Mutations in a minibinder directed at a Roadblock/LAMTOR2 domain

An aspartate set between a proline and a glycine marked the site on the target, a Roadblock/LAMTOR2 domain-containing protein from Zetaproteobacteria. Beside this loop lay an alanine-rich helical surface. All structures and binding effects described here were computed, not measured.

Target sequence: MATKQEKIDAVLNELKMATSDIKGLGVISPDGMMIADHLGGDQGDAAAAMGAALGSLAKRVTTTLKVGEFQEVNIRGTNAGILLFDIESRAALIITVSKGANLGLVLLEARQAQSQLGQII

Starting binder, 93 residues: SINGKSLKQATQEDVDRQGITEPDVLIRLMKTFLVIHRQILQFIKAGDFDADELEREANDFLDENFPNLDPAEKLIKDVFKDVLRLLIRRHAQ

Modelled complex:
Amino acid sequence: MATKQEKIDAVLNELKMATSDIKGLGVISPDGMMIADHLGGDQGDAAAAMGAALGSLAKRVTTTLKVGEFQEVNIRGTNAGILLFDIESRAALIITVSKGANLGLVLLEARQAQSQLGQII
Amino acid sequence: SINGKSLKQATQEDVDRQGITEPDVLIRLMKTFLVIHRQILQFIKAGDFDADELEREANDFLDENFPNLDPAEKLIKDVFKDVLRLLIRRHAQ
Repeated sequence: MATKQEKIDAVLNELKMATSDIKGLGVISPDGMMIADHLGGDQGDAAAAMGAALGSLAKRVTTTLKVGEFQEVNIRGTNAGILLFDIESRAALIITVSKGANLGLVLLEARQAQSQLGQII
Repeated sequence: SINGKSLKQATQEDVDRQGITEPDVLIRLMKTFLVIHRQILQFIKAGDFDADELEREANDFLDENFPNLDPAEKLIKDVFKDVLRLLIRRHAQ
């Protein structure tokens, strides 16, 4: 009888194992708190707050420009990447990826995790 | 309040301690938002807070410290206010 937290952590562990290009994972709430923190450092609080703000802005963009509901955003830095996936407007999946990551594979696996998390949260 | 300090006082002290002086206004705004977000969590953990007062103080701090933003920067400030409101209201009820 797995708890909701145990189910969430299992999805994140499976996603982490799907590709070595994934550096860290988190599930965040719209108010900027970590629901699950697999980022592997001391930046979890900042990542959750910034991720919530990013998601809020992304939703405003998709609504204003009439392109449908927000699904995902991809930020590429010179040293790493950050992906954010909406989870039923109740949470978001944040993913950090290595420089040069195979984004096609990461996106495929991330969307599977997004769907699973949507059924749990 | 925590130790007799308001959200504004605690936030200002933390901003000063961190030396948030970036010339890029959006970076300063974002760093300030992170400070306020953390301070609100401290007030929530302490358990002795008025949600209306916290929201007013958070909004006032952002407005007083970032008064002359262009439309794009103001949009970002408004997004930050929305996240802070959700944080406060979710834990006040």

The binder met the target through two helices. From helix 2, M30, F33 and L34 covered target A46, A49 and M50, while H37 and L41 reached the loop. From helix 4, L75, I76, V79, F80 and V83 lay along target A52, A53 and L57, and L86 and L87 touched the loop. Binder D82 and R90 formed salt bridges with target R60 and D31, respectively. All mutations were in the binder, and each mutant was compared with the parent sequence, the best design up to that point.

Given L to N at position 87, the model expected greatly diminished binding. The leucine had packed against target D31 and M33. The asparagine hydrogen-bonded to D31, including its backbone, but no longer reached M33, and binder I76 lost contact with target L57. The new polar bonds apparently did not repay the lost nonpolar packing.

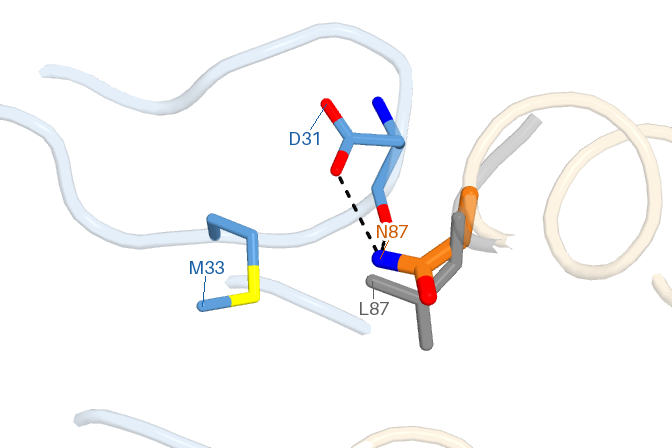
L to N at position 87 beside target D31 and M33, with the old side chain gray, the new one orange and target residues blue. Dashes in these pictures mark polar contacts in a single prediction; the discussion ignores those that don't recur across predictions.

The mutant combining V to E at position 79, V to K at position 83 and H to D at position 91 was predicted to bind far worse than the parent sequence. On helix 4, V79 had packed against target A53, L57 and R60, V83 had covered D31, A52 and A53, and H91 had only grazed the loop. The mutant could not be placed reliably on the target. Burying charges against a largely nonpolar patch was a plausible cause, although the mutations were not separated.

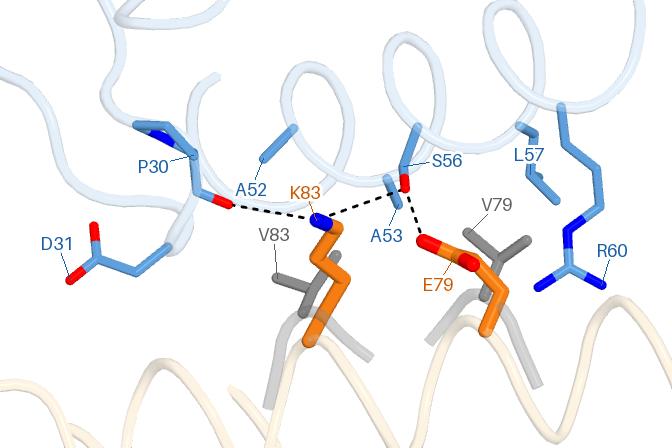
V to K at position 83 and V to E at position 79, with target D31, A52, A53, L57 and R60.

H to N at position 37 left the modelled hold on the target much looser. The histidine had hydrogen-bonded to the backbone of target D31 while resting on G32 and A49. No dependable binding geometry emerged for the mutant. Asparagine can also donate a hydrogen bond, but it may have been too small to combine that bond with the ring's packing.

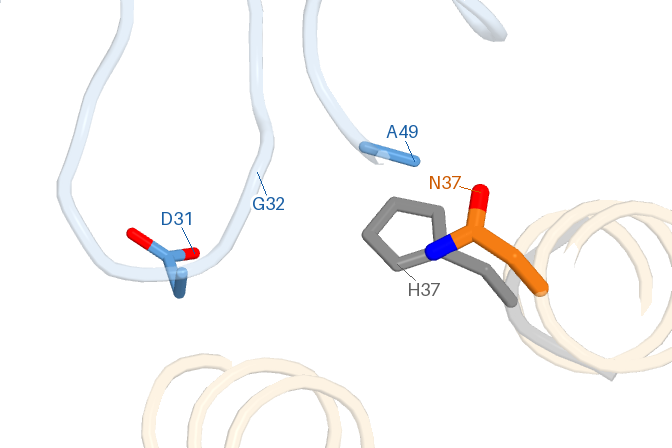
H to N at position 37, with target D31, G32 and A49.

Predicted affinity for F to W at position 33 with L to F at position 87 was severely compromised. Binder F33 had rested on target A49, and L87 on D31 and M33. The arrangement of the new complex was uncertain. Both replacements were bulkier and might have crowded the interface, but neither could be singled out.

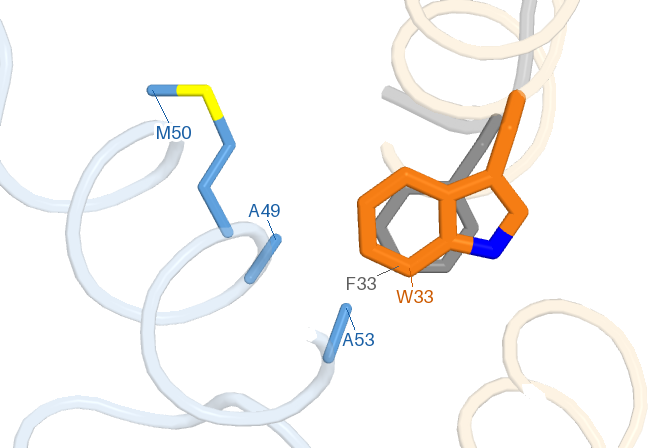
F to W at position 33, with target A49, M50 and A53.

With L to N at position 34 and L to E at position 87, the model expected much weaker binding. Binder L34 had packed against target A46 and M50, so each helix lost a nonpolar anchor, and again no trustworthy complex was obtained. The glutamate might also have been repelled by target D31.

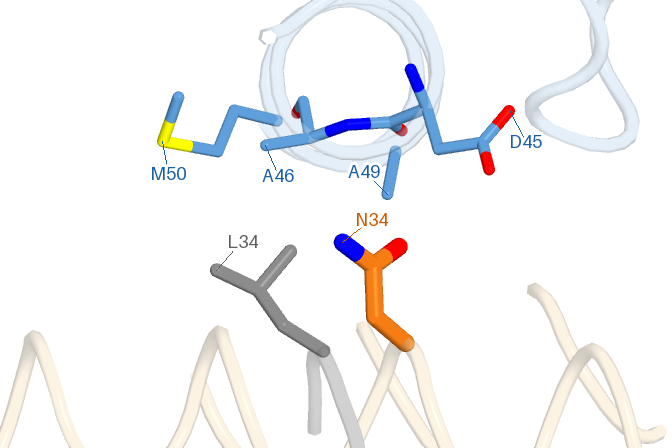
L to N at position 34, with target A46, A49 and M50.

V to E at position 79 with D to A at position 82 gave an interface predicted to be worse than that of the parent sequence. E79 formed a salt bridge with target R60 and a hydrogen bond with S56, and kept the valine's contact with L57 but not A53. A82 gave up the original bridge to R60 and only brushed S56, while binder I76 left target L57. Moving the acid into a packing position seemed a poor exchange. The starting binder remained the parent sequence.

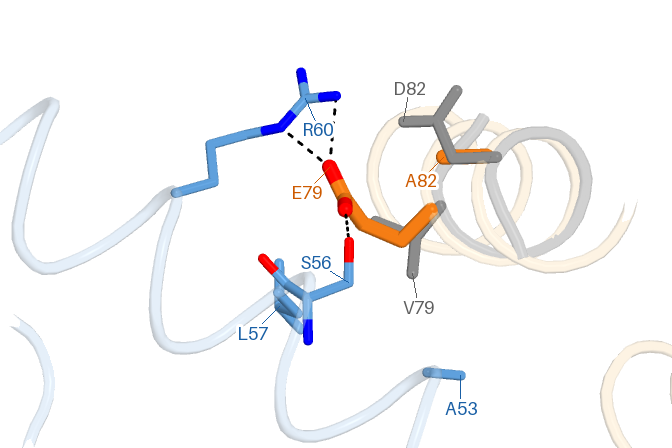
V to E at position 79 and D to A at position 82, with target A53, S56, L57 and R60.

F to Y at position 33 tightened the modelled hold on the target. The ring still lay on target A49 and now also touched A53, while its hydroxyl could account for a new hydrogen bond to the A49 backbone. Alanine's small side chain leaves the backbone relatively accessible, which probably allowed a polar bond to be added without sacrificing packing. Binder I76 lost target L57 here too, so that contact appeared dispensable. This mutant became the parent sequence.

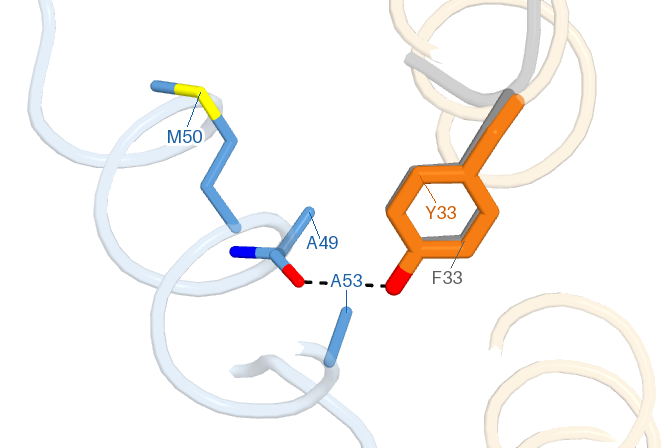
F to Y at position 33, with target A49, M50 and A53.

Predicted affinity improved with L to K at position 41, R to E at position 85 and L to M at position 86. K41 kept the leucine's packing on target M33 and added a salt bridge to D45, a dual role suited to lysine's hydrocarbon stem and charged tip. M86 touched target P30 and D31 as leucine had, and position 85 made no steady contact before or after. The bridge was the most evident explanation, though it was not isolated. All three mutations were carried forward.

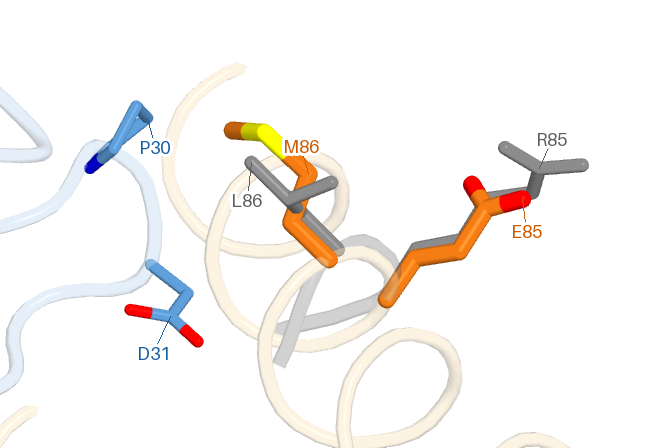
L to M at position 86 and R to E at position 85, with target P30 and D31.

Given N to K at position 3 and L to Y at position 26, the model expected improved binding. These positions, in a loop and in helix 2 respectively, had no steady target contact in either form, so the contacts did not explain the gain. Both mutations entered the parent sequence.

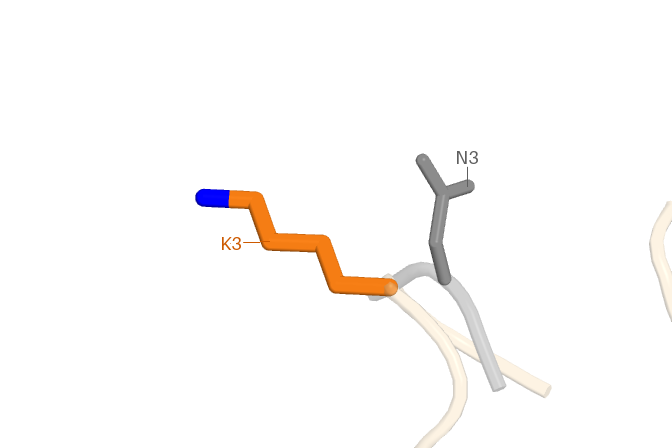
N to K at position 3, with no target residue near enough to draw.

L to H at position 87 was predicted to bind worse than the parent sequence. The histidine retained contact with target M33 and replaced packing on D31 with a hydrogen bond. Binder R90 also regained its salt bridge to D31, which had lapsed in the parent sequence. Taken with the asparagine result, this suggested that leucine's nonpolar fit mattered more than hydrogen bonding from this position.

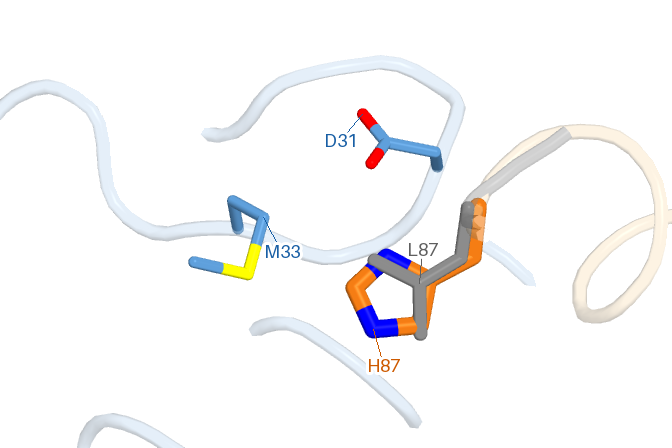
L to H at position 87, with target D31 and M33.

T to D at position 21, Y to F at position 26 and Y to F at position 33 together loosened the modelled hold. Positions 21 and 26 made no steady target contact. F33 still packed on target A49 and A53 but lacked the backbone hydrogen bond, and the R90 bridge to target D31 reappeared. Although the other mutations might have contributed, the loss agreed with the earlier gain from tyrosine alone at position 33.

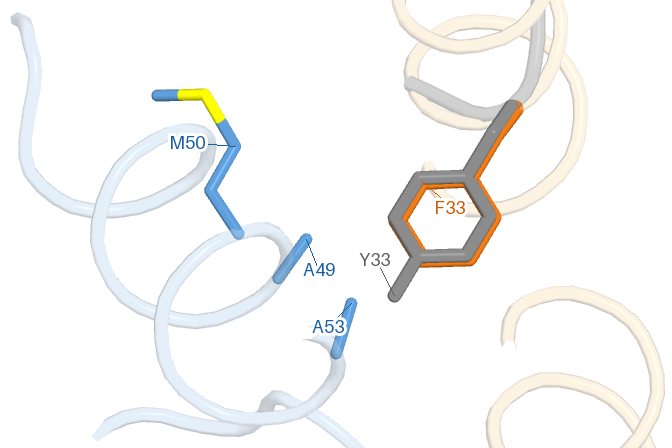
Y to F at position 33, with target A49, M50 and A53.

Predicted affinity for K to R at position 8, D to E at position 14 and V to T at position 25 was essentially unaltered. These modest substitutions in helices 1 and 2 had no steady contact with the target. Binder R90 again bridged to target D31 without evident benefit, and the parent sequence was kept.

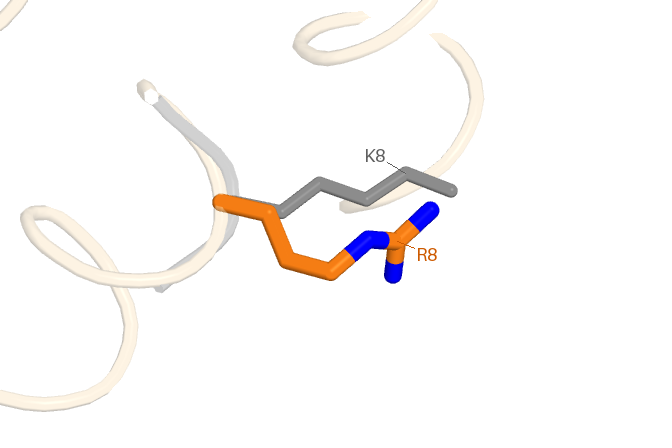
K to R at position 8, with no target residue close enough to show.

With I to F at position 20, N to F at position 59 and E to Q at position 73, the model expected about the same binding. None of these residues, old or new, steadily engaged the target, although binder R90 came to rest against target D31. The mutations were not retained.

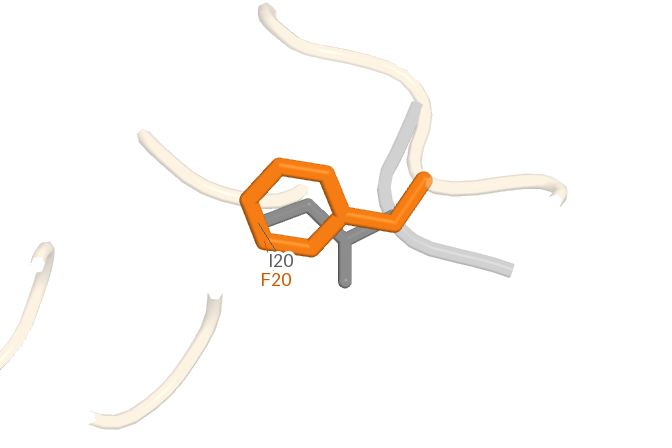
I to F at position 20, with no target residue within drawing range.

The mutant bearing H to W at position 37, K to W at position 41 and R to N at position 90 was predicted to bind worse than the parent sequence. W37 preserved the hydrogen bond to the target D31 backbone and the packing on G32 and A49, and additionally touched M33. N90 hydrogen-bonded to D31, which the arginine had only skimmed. W41 stayed on M33 but could not form the salt bridge to D45. That loss or the added bulk may have outweighed the new contacts.

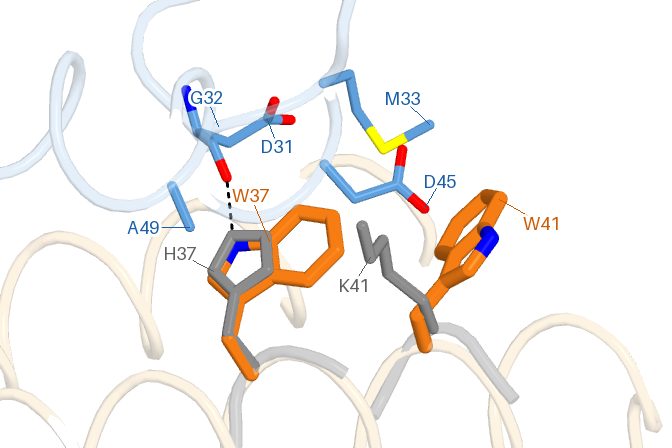
H to W at position 37 and K to W at position 41, with target D31, G32, M33, D45 and A49.

Y to W at position 33 with K to M at position 41 left the modelled hold far looser. W33 packed on target A49 and A53 without the backbone hydrogen bond, and M41 touched M33 and D45 without the salt bridge. Packing alone seemed unable to replace these polar interactions, though the share of each was unresolved.

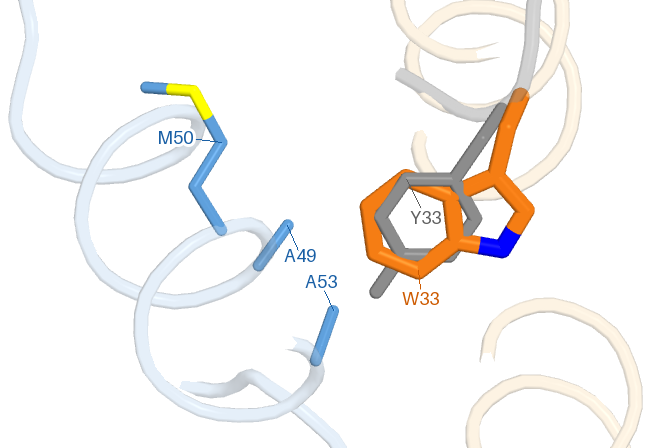
Y to W at position 33, with target A49, M50 and A53.

Predicted affinity for V to T at position 25 alone was about unchanged. Neither of these similarly shaped side chains steadily contacted the target from this helix 2 position, and the parent sequence stood.

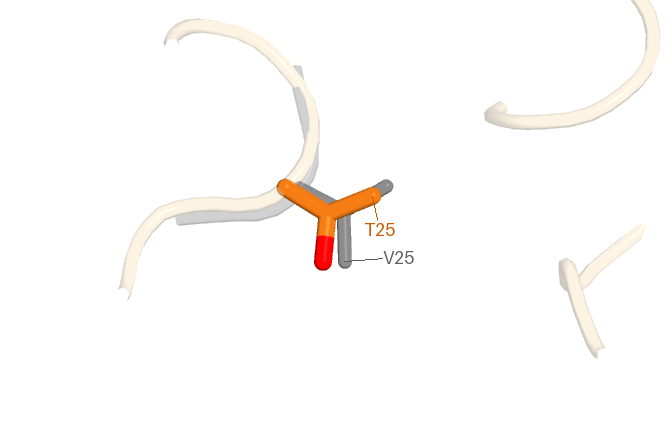
V to T at position 25, with no target residue near enough to appear.

The best design overall carried K3, Y26, Y33, K41, E85 and M86. It was predicted to bind far better than the starting binder, through a confidently modelled interface in which the unmutated H91 hydrogen-bonded to target D31.

Final sequence: SIKGKSLKQATQEDVDRQGITEPDVYIRLMKTYLVIHRQIKQFIKAGDFDADELEREANDFLDENFPNLDPAEKLIKDVFKDVLEMLIRRHAQ

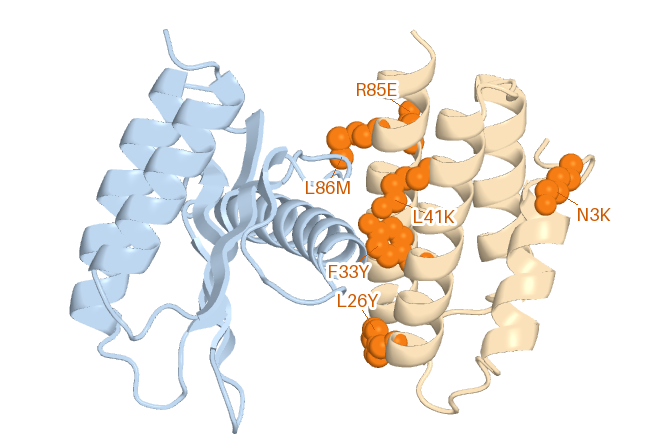
The final complex, with the target pale blue, the binder pale orange and side chains differing from the start as orange spheres.

The predictions favored a nonpolar core over target A49, M50, A52, A53 and L57, supplied by binder M30, L34, L75, V79, F80 and V83, although none of these was mutated alone. Polar groups were favored where packing was also preserved: tyrosine at position 33 for the target A49 backbone, histidine at 37 for the D31 backbone, and lysine at 41 for M33 and D45. Binder D82 remained paired with target R60. Against the target loop, leucine was preferred at position 87, with methionine accommodated at 86. The predictions argued against polar replacements at 87 and asparagine at 37 and, from combined mutants only, against polar or charged residues at 34, 79 and 83, tryptophan at 33 and loss of the charge at 41. Extra hydrogen bonds or salt bridges to target D31 did not by themselves improve predicted binding.